# Side-chain substitutions in a nanobody against an archaeal RelE/ParE family toxin

The target was an archaeal toxin of the RelE/ParE family, part of a type II toxin-antitoxin system.

Target sequence: MAYRVFRSDHYNKKLEKIDASEQDRIKKFEQMLKEQPFSGKPLGYKFFREKKFNGKRMLFLVYEEYKCIFIVTITHKKAQQHEIDLIKANLDIYKEELKKLIGEI

The binding site was mostly helical. It ran from H82 to L101, where nonpolar residues lay among polar and charged ones, and also included residues near the N terminus, such as D9 and H10, and the strand residue F70. The binder was a nanobody (VHH) that met this surface with its three complementarity-determining regions (CDRs) and part of its framework.

Starting nanobody sequence: EVQLVESGGGVVQPGGSLRLSCAASGFTSKINSMYWYRQAAGIERELIASITYSGSIFYVDSVKGRFTISRDNSENTMYLQMNSLRAEDTGLYYCAAAQMRRLTLYQYWGQGTLVTVSS

Modelled complex:
């Protein structure tokens, strides 16, 4: 069963500022995630992953229990550690929000 | 209007302690997470500690075991107890708060309180 992919408003706004050809590459990867959710490189957890795109990194969370993926942001490598720390600090908050969206709470 | 007001900064000798407070006002719903950030001269602001509404806590390695974050949800107030302070802890300490809406964390910022660790 294919995974459902959710995109944050923050990610959507950042994606819009990337040139059209690179956006197409990134969106193609989003579609691949539906069938291959554990793509990219793990960031200390199996469920927290990155994918490189020409000087940028997509950061996303895989919720295997719910067959869902949450794309949190896309960021420059220089800012990546800050974004990783922020995501790790809020893992419970992201999971709670996802559960609301899919009707589990 | 949303406001975050820090207090408790000051000058302290190495090895000393300070307790920072952050009072949040104007929020109409729960604050999902509260944060302390630190900014040293010439460096970008860095996250150092966080606490969620449910009490989940995160520290960066450089402050683990020395700093303790806590919050009072009924007063929307957060605290940072800083012990065993070092010269490298000198900087402007910002309070931040976040609310989750549509899979996005929206952050709000205080003005900062200065901590100086010097002999």
């Amino acid at each position: 069963m294919a995974y459902r992919v959710f995109r944050s408003d923050h990610y959507n706004k950042k994606l819009e500022k990337i040139d059209a050809s690179e956006q197409d590459r990134i969106k193609k990867f989003e579609q691949m995630l539906k069938e291959q959710p554990f793509s990219g490189k793990p960031l200390g957890y199996k469920f927290f992953r990155e994918k490189k795109f020409n000087g940028k990194r997509m950061l996303f969370l895989v919720y295997e229990e719910y067959k869902c993926i949450f794309i949190v942001t896309i960021t420059h490598k220089k800012a990546q550690q800050h974004e990783i720390d922020l995501i790790k600090a809020n893992l419970d908050i992201y999971k709670e929000e996802l559960k609301k969206l899919i009707g589990e709470i | 209007e949303v406001q975050l007001v820090e207090s408790g900064g000051g000058v302290v000798q190495p090895g000393g302690s300070l307790r920072l407070s952050c009072a949040a006002s104007g929020f109409t719903s729960k604050i999902n997470s509260m944060y302390w950030y630190r900014q040293a001269a010439g460096i970008e602001r860095e996250l150092i500690a966080s606490i969620t509404y449910s009490g989940s806590i995160f520290y960066v390695d450089s402050v683990k075991g020395r700093f303790t974050i806590s919050r009072d949800n009924s007063e929307n107030t957060m605290y940072l107890q800083m012990n065993s302070l070092r010269a490298e802890d000198t900087g402007l300490y910002y309070c931040a708060a976040a609310q989750m809406r549509r899979l996005t964390l929206y952050q709000y910022w205080g003005q900062g309180t200065l901590v100086t660790v010097s002999s």

Residues were numbered sequentially along each chain, without an antibody numbering scheme. All structures and binding outcomes described here were computed predictions, not measurements. Each trial made substitutions in the running best nanobody and was compared with it, and only variants that ranked higher were carried forward.

## 1. M100Y and L103I

In CDR3, M100 lay against the target's I93, Y94 and E97, and L103 against its F6, S8, F70, E97 and L101. Replacing both was predicted to be strongly deleterious. The variant could not be placed reliably on the target, perhaps because a rigid ring or an earlier branch point fitted these largely nonpolar surfaces poorly.

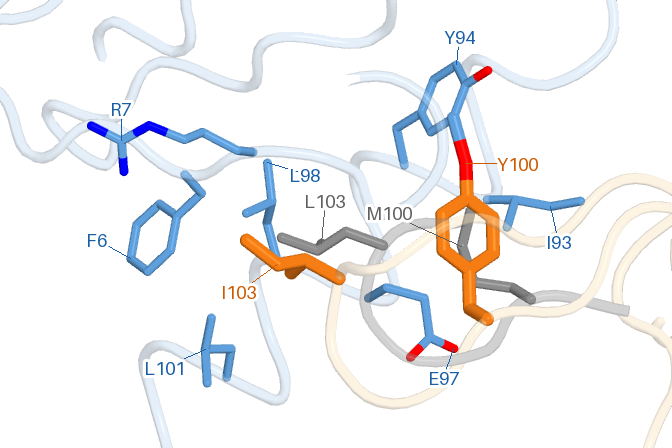
M100Y and L103I, with old side chains in gray, new ones in orange, and target residues, including F6, I93, Y94 and L101, in blue. Here and below, any dashes link polar atoms that lie close in one sampled model; the discussion ignores those that don't recur across predictions.

## 2. S33W

Tryptophan replaced S33 of CDR1, which had hydrogen bonded to target N90. This variant ranked far lower, and its binding mode was uncertain. Tryptophan lacks serine's hydroxyl and is much larger, so a lost bond, crowding or both were plausible causes.

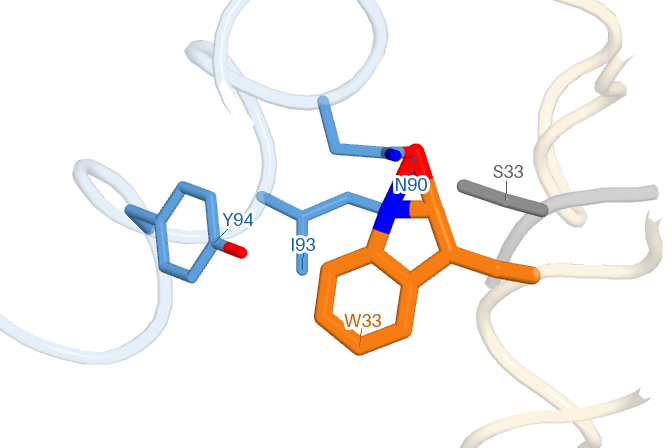
S33W beside target N90, I93 and Y94.

## 3. N32L and M100V

N32 in CDR1 and M100 in CDR3 both touched target I93, and the methionine also reached Y94 and E97. The variant was predicted to bind much worse, with no dependable placement. Valine may have been too short to cover the methionine's patch, although its effect could not be separated from the leucine's.

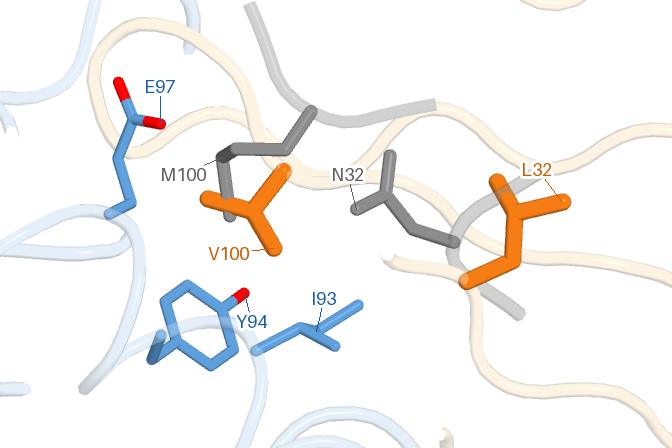
N32L and M100V with target I93, Y94 and E97.

## 4. S50I and T104L

S50 in CDR2 grazed target A89, while T104 in CDR3 hydrogen bonded to the backbone of target D9 and H10. Making both nonpolar was predicted to be very harmful. The new contacts were uncertain, but a leucine side chain cannot form hydrogen bonds, and isoleucine may have lacked room.

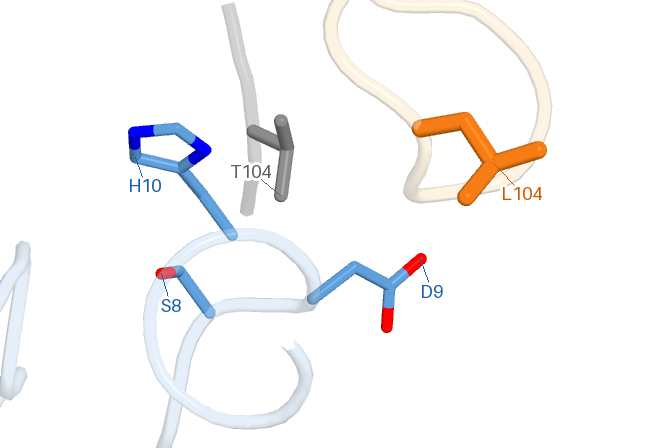
T104L near target S8, D9 and H10, with the variant overlaid on the earlier design's pose.

## 5. S50D and F58Y

Both CDR2 residues faced target A89, S50 lightly and F58 more closely. The pair of substitutions ranked far lower and gave no trustworthy complex. One possible cause was the cost of burying an aspartate's charge beside a nonpolar alanine.

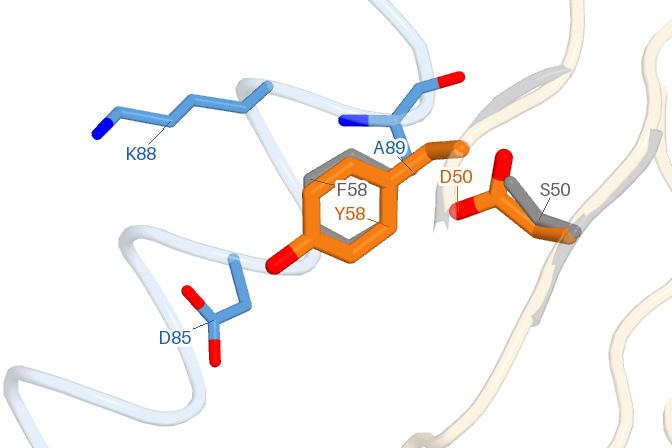
S50D and F58Y superimposed on the earlier design's pose, with target D85, K88 and A89.

## 6. S56R and L103V

S56 in CDR2 hydrogen bonded to target D92, and L103 in CDR3 occupied the patch around target F6, F70 and L101. Together the substitutions were predicted to be strongly deleterious. No reliable arrangement emerged. Valine may have underfilled the patch, or arginine may have been too bulky despite a charge complementary to D92.

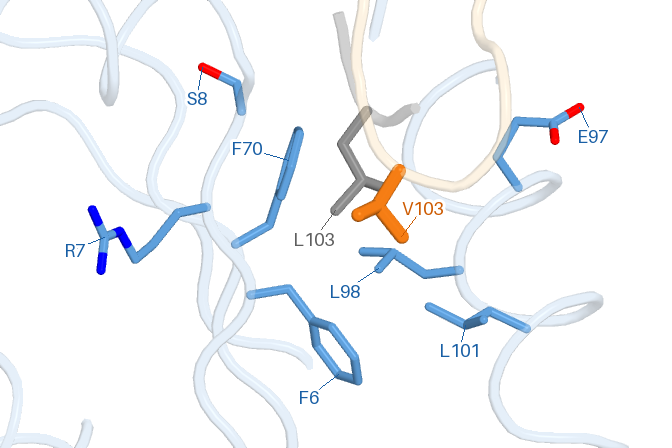
L103V among target residues including F6, F70, L98 and L101.

## 7. L103W

Here L103 alone was replaced, at its contact with target F6, S8, F70, E97 and L101. The nanobody was predicted to bind far worse and had no well-defined position. Hydrophobicity therefore seemed insufficient at this site, where the broad indole ring probably did not fit the space that held leucine.

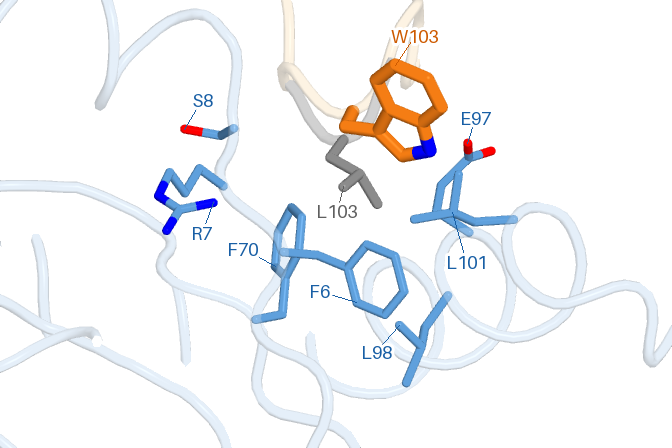
L103W facing target residues including F6, S8, F70 and L101.

## 8. S54R

Arginine replaced S54, a CDR2 residue with no consistent target contact. The substitution was predicted to be beneficial and entered the running best. R54 formed a salt bridge with target E96, and the binder's T52 gained a hydrogen bond and close contact with target D92. The long, positive side chain probably reached an acidic surface that serine could not.

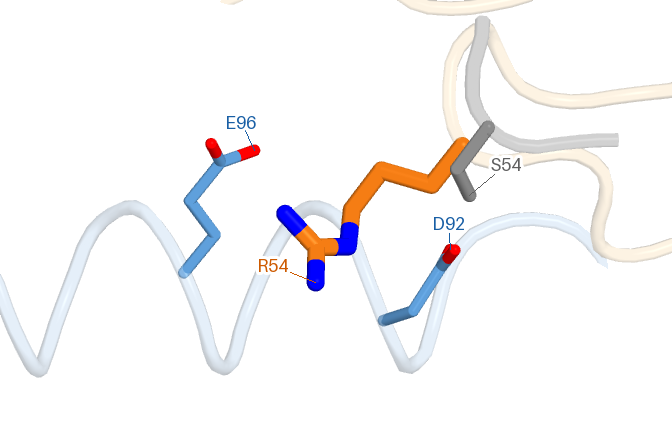
S54R with target D92 and E96.

## 9. M100N and Y106R

Within CDR3, M100 covered target I93, Y94 and E97, whereas Y106 only brushed target D9. The variant ranked far lower, and its interface could not be modelled with confidence. A short, polar asparagine was probably a poor partner for I93 and Y94, though the arginine may also have contributed.

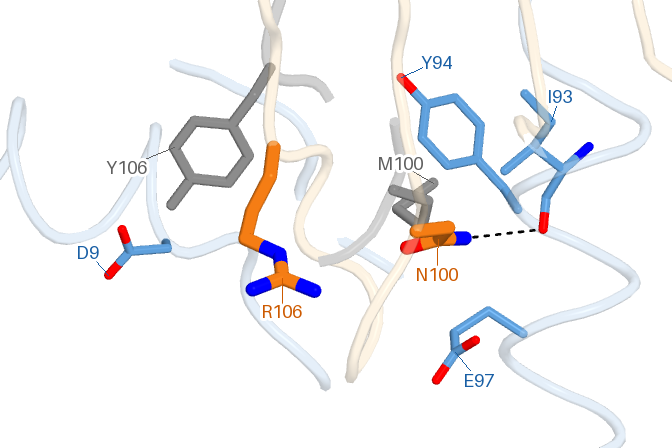
M100N and Y106R alongside target D9, I93, Y94 and E97.

## 10. F58Y and Y106L

In the running best, F58 of CDR2 rested against target D85, K88 and A89, and Y106 of CDR3 skimmed target D9. The combination was predicted to be harmful. Y58 kept those contacts and added a hydrogen bond to D85, but L106 made no lasting contact, and binder R102 lost its salt bridge to D9. The losses in CDR3 may have outweighed the new bond.

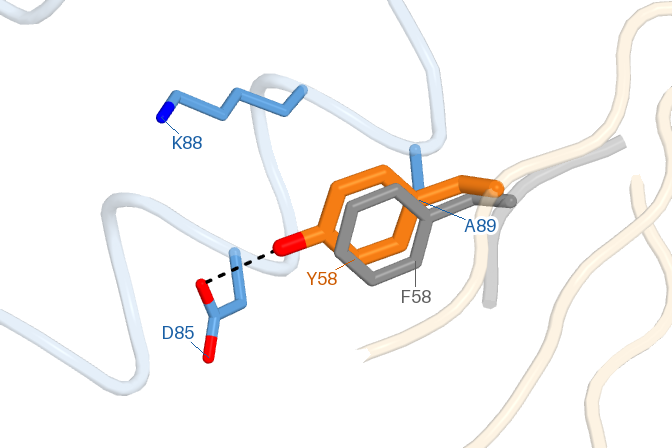
F58Y next to target D85, K88 and A89.

## 11. K30R and L105P

K30 in CDR1 lay near another positive residue, target K100, and L105 in CDR3 touched target N90 and Y94. The variant ranked higher, so both substitutions were kept.

R30 had no persistent partner, and P105 retained only Y94. Binder L103 gained contact with target L98, while binder R102 gained a backbone-to-backbone hydrogen bond with target D9, though it also approached the positive target K13. Proline restricts backbone motion and may have held CDR3 in a favorable shape, but neither substitution was tested alone.

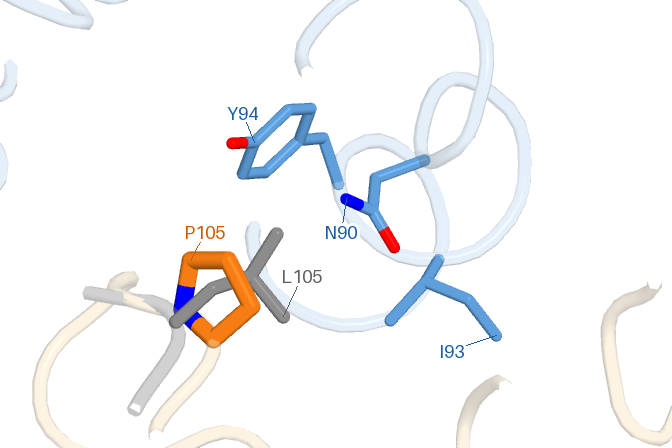
L105P with target N90, I93 and Y94.

## 12. S56K and R102I

S56 in CDR2 hydrogen bonded to target D92. R102 in CDR3, close to target K13, held target D9 through a salt bridge, packing and a backbone hydrogen bond. Replacing both was predicted to be highly deleterious and left the binding mode unresolved. Isoleucine's inability to form the salt bridge was a likely factor, although lysine may also have fitted poorly.

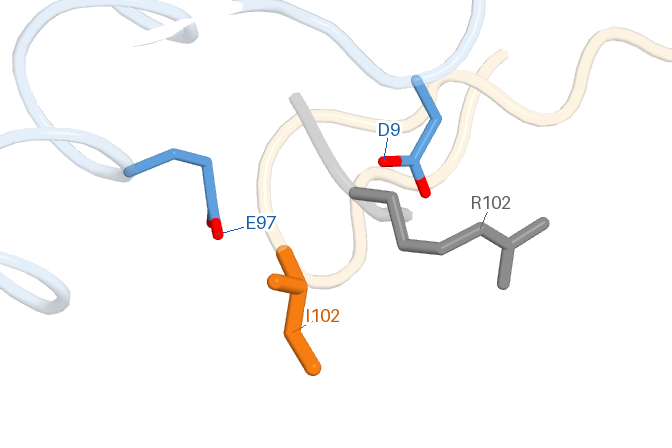
R102I near target D9 and E97.

## 13. Y35Q and M100I

Y35 in CDR1 lay against target L86 and N90 and hydrogen bonded to the latter, while M100 in CDR3 spanned target I93, Y94 and E97. The variant was predicted to bind much worse. Q35 scarcely reached either former partner, I100 touched N90 in place of E97, and binder R102 lost its packing and backbone bond with target D9. Removal of the aromatic ring, a shift in CDR3 or both could have been responsible.

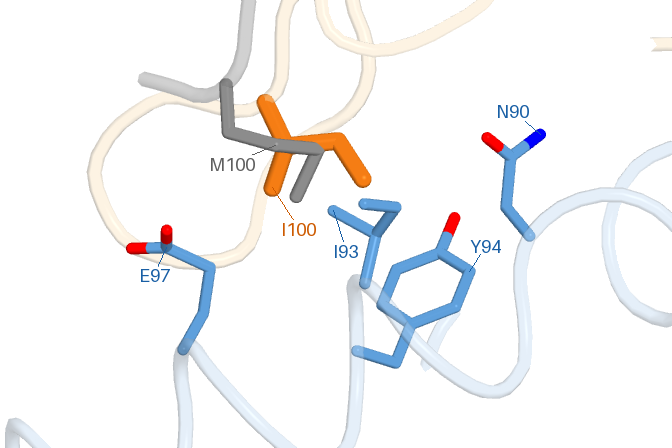
M100I beside target N90, I93, Y94 and E97.

## 14. N32D and F58M

N32 in CDR1 touched target I93, and F58 in CDR2 met target D85, K88 and A89. The pair was predicted to be helpful, and this variant became the running best. D32 stayed against I93, while M58 kept only A89. Binder S56 lost its hydrogen bond to target D92, and binder R30 came near target K100. These contacts did not explain the gain, and neither substitution could be credited alone.

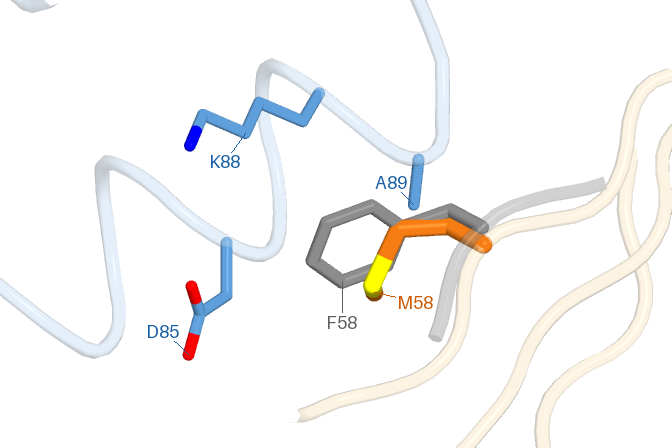
F58M with target D85, K88 and A89.

## 15. M58V and M100K

M58 in CDR2 contacted target A89, and M100 in CDR3 contacted target I93, Y94 and E97. Exchanging the two methionines gave a variant that ranked far lower and lacked a credible placement. Lysine is similar to methionine in length, but its charge may have been costly against I93 and Y94, even with E97 nearby. Valine may also have fallen short of A89.

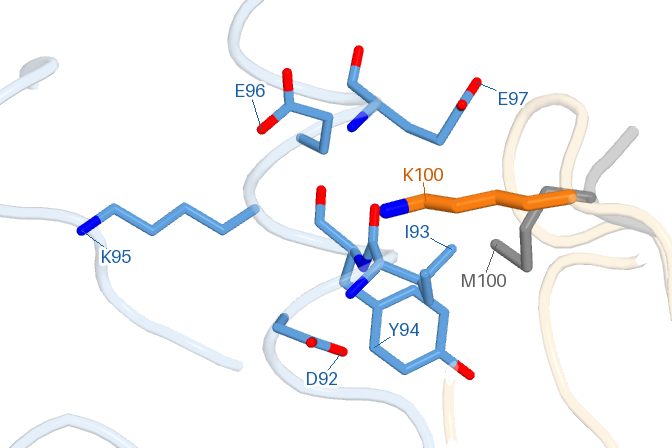
Binder M100K overlaid on the earlier design's pose, with target residues D92 to E97.

## 16. D32W and S50L

D32 in CDR1 sat against target I93, and S50 in CDR2 made marginal contact with target A89. Enlarging both was predicted to be severely harmful. The resulting geometry was uncertain, but crowding at either position was plausible.

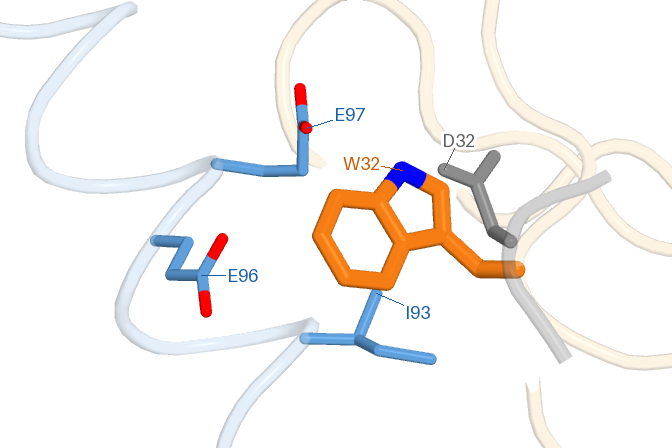
D32W near target I93, E96 and E97.

## 17. R102W and L103P

In CDR3, R102 held target D9, and L103 nestled among target S8, F70, E97, L98 and L101. The variant was predicted to bind far worse, and no convincing complex was obtained. Tryptophan removed the charge that paired with D9, and proline probably could not fill the leucine's space, so either might have sufficed.

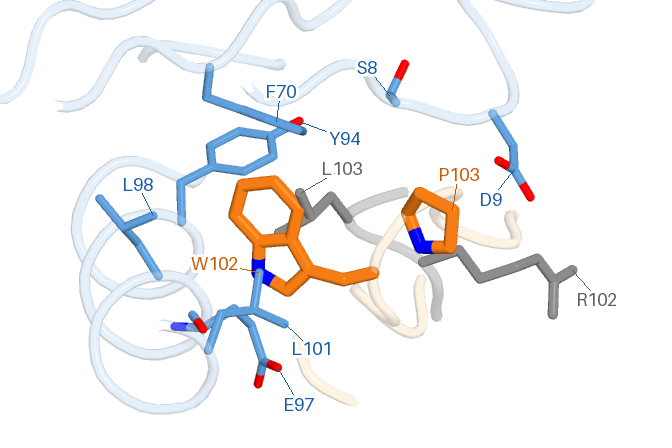
R102W and L103P with target residues including D9, F70, L98 and L101.

## 18. Y35Q and Q107N

Y35 in CDR1 contacted target L86, A89 and N90, with a hydrogen bond to N90, while Q107 in CDR3 just reached L86. The variant ranked far lower. Q35 kept only L86, and N107 remained peripheral. Binder Y53 and R54 lost contact with target I93 and D92, respectively, and binder R102 lost its backbone bond to target D9. Together with trial 13, this suggested a need for the tyrosine, although Y35Q was never tested alone.

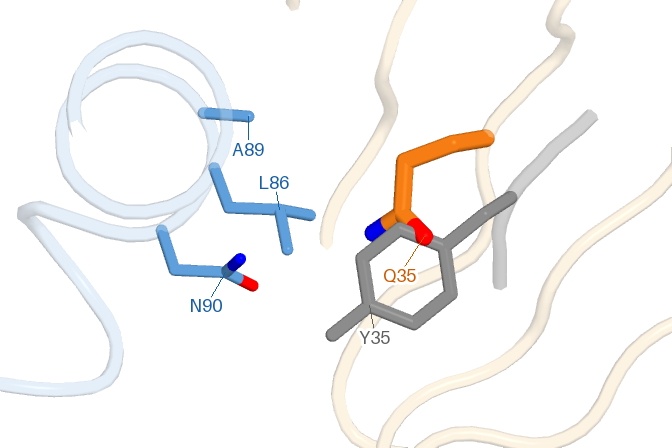
Y35Q facing target L86, A89 and N90.

## 19. R30Y

Tyrosine replaced R30 of CDR1, which lay close to the similarly charged target K100. The substitution was predicted to be deleterious. Y30 found no stable partner. Binder S56 regained its bond to target D92, but binder Y37, T52 and Y53 lost their packing against target H82, D92 and I93, respectively. Any relief of repulsion may have been outweighed by this loosening elsewhere.

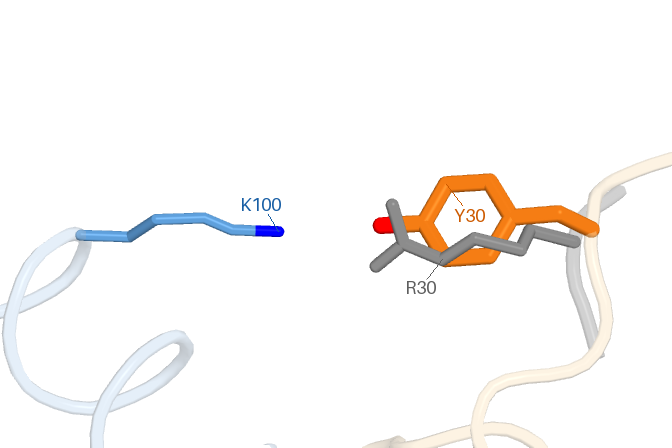
R30Y and target K100.

## The final design and what the predictions favored

The best design overall came from trial 14. It carried K30R, N32D, S54R, F58M and L105P, ranked far higher than the starting nanobody, and had a confidently predicted interface.

Final nanobody sequence: EVQLVESGGGVVQPGGSLRLSCAASGFTSRIDSMYWYRQAAGIERELIASITYRGSIMYVDSVKGRFTISRDNSENTMYLQMNSLRAEDTGLYYCAAAQMRRLTPYQYWGQGTLVTVSS

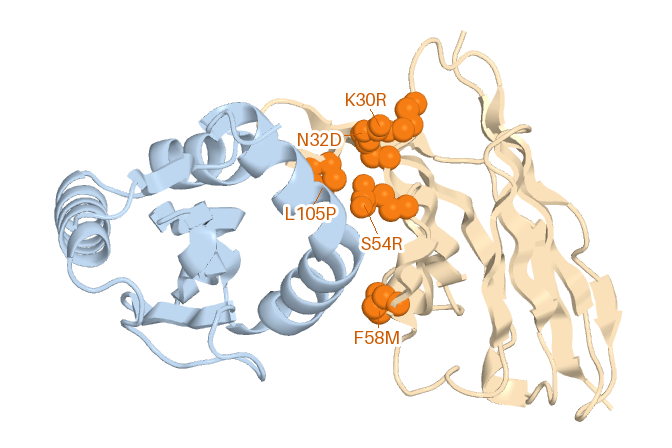
The final complex, with the target in pale blue, the binder in pale orange and side chains that differ from the start as orange spheres.

The predictions favored nonpolar side chains of particular shapes in CDR3: methionine at binder position 100, over target I93 and Y94, and leucine at 103, beside target F70, L98 and L101. Around these lay polar contacts, from binder S33 and Y35 to target N90, from binder R102 to target D9, and from binder T104 to the target backbone at D9 and H10. Every variant that altered one of these positions ranked far lower, although only S33W and L103W were tested singly.

The predicted gains came from positions around this core. Arginine at binder position 54, facing the acidic target D92 and E96, was the only one shown in isolation, and in the final model it lay against D92 without the earlier salt bridge to E96. Binder P105 was favored together with R30, and D32 together with M58.

The predictions argued against tryptophan at binder positions 33 and 103 and, less directly, against larger residues at 50, polar residues at 100 and loss of the ring at 35. Positive charge was not favored everywhere near the acidic surface, since both variants with a basic residue at binder position 56 ranked far lower. Nor was an added hydrogen bond or a removed repulsion enough when contacts elsewhere in the interface were lost.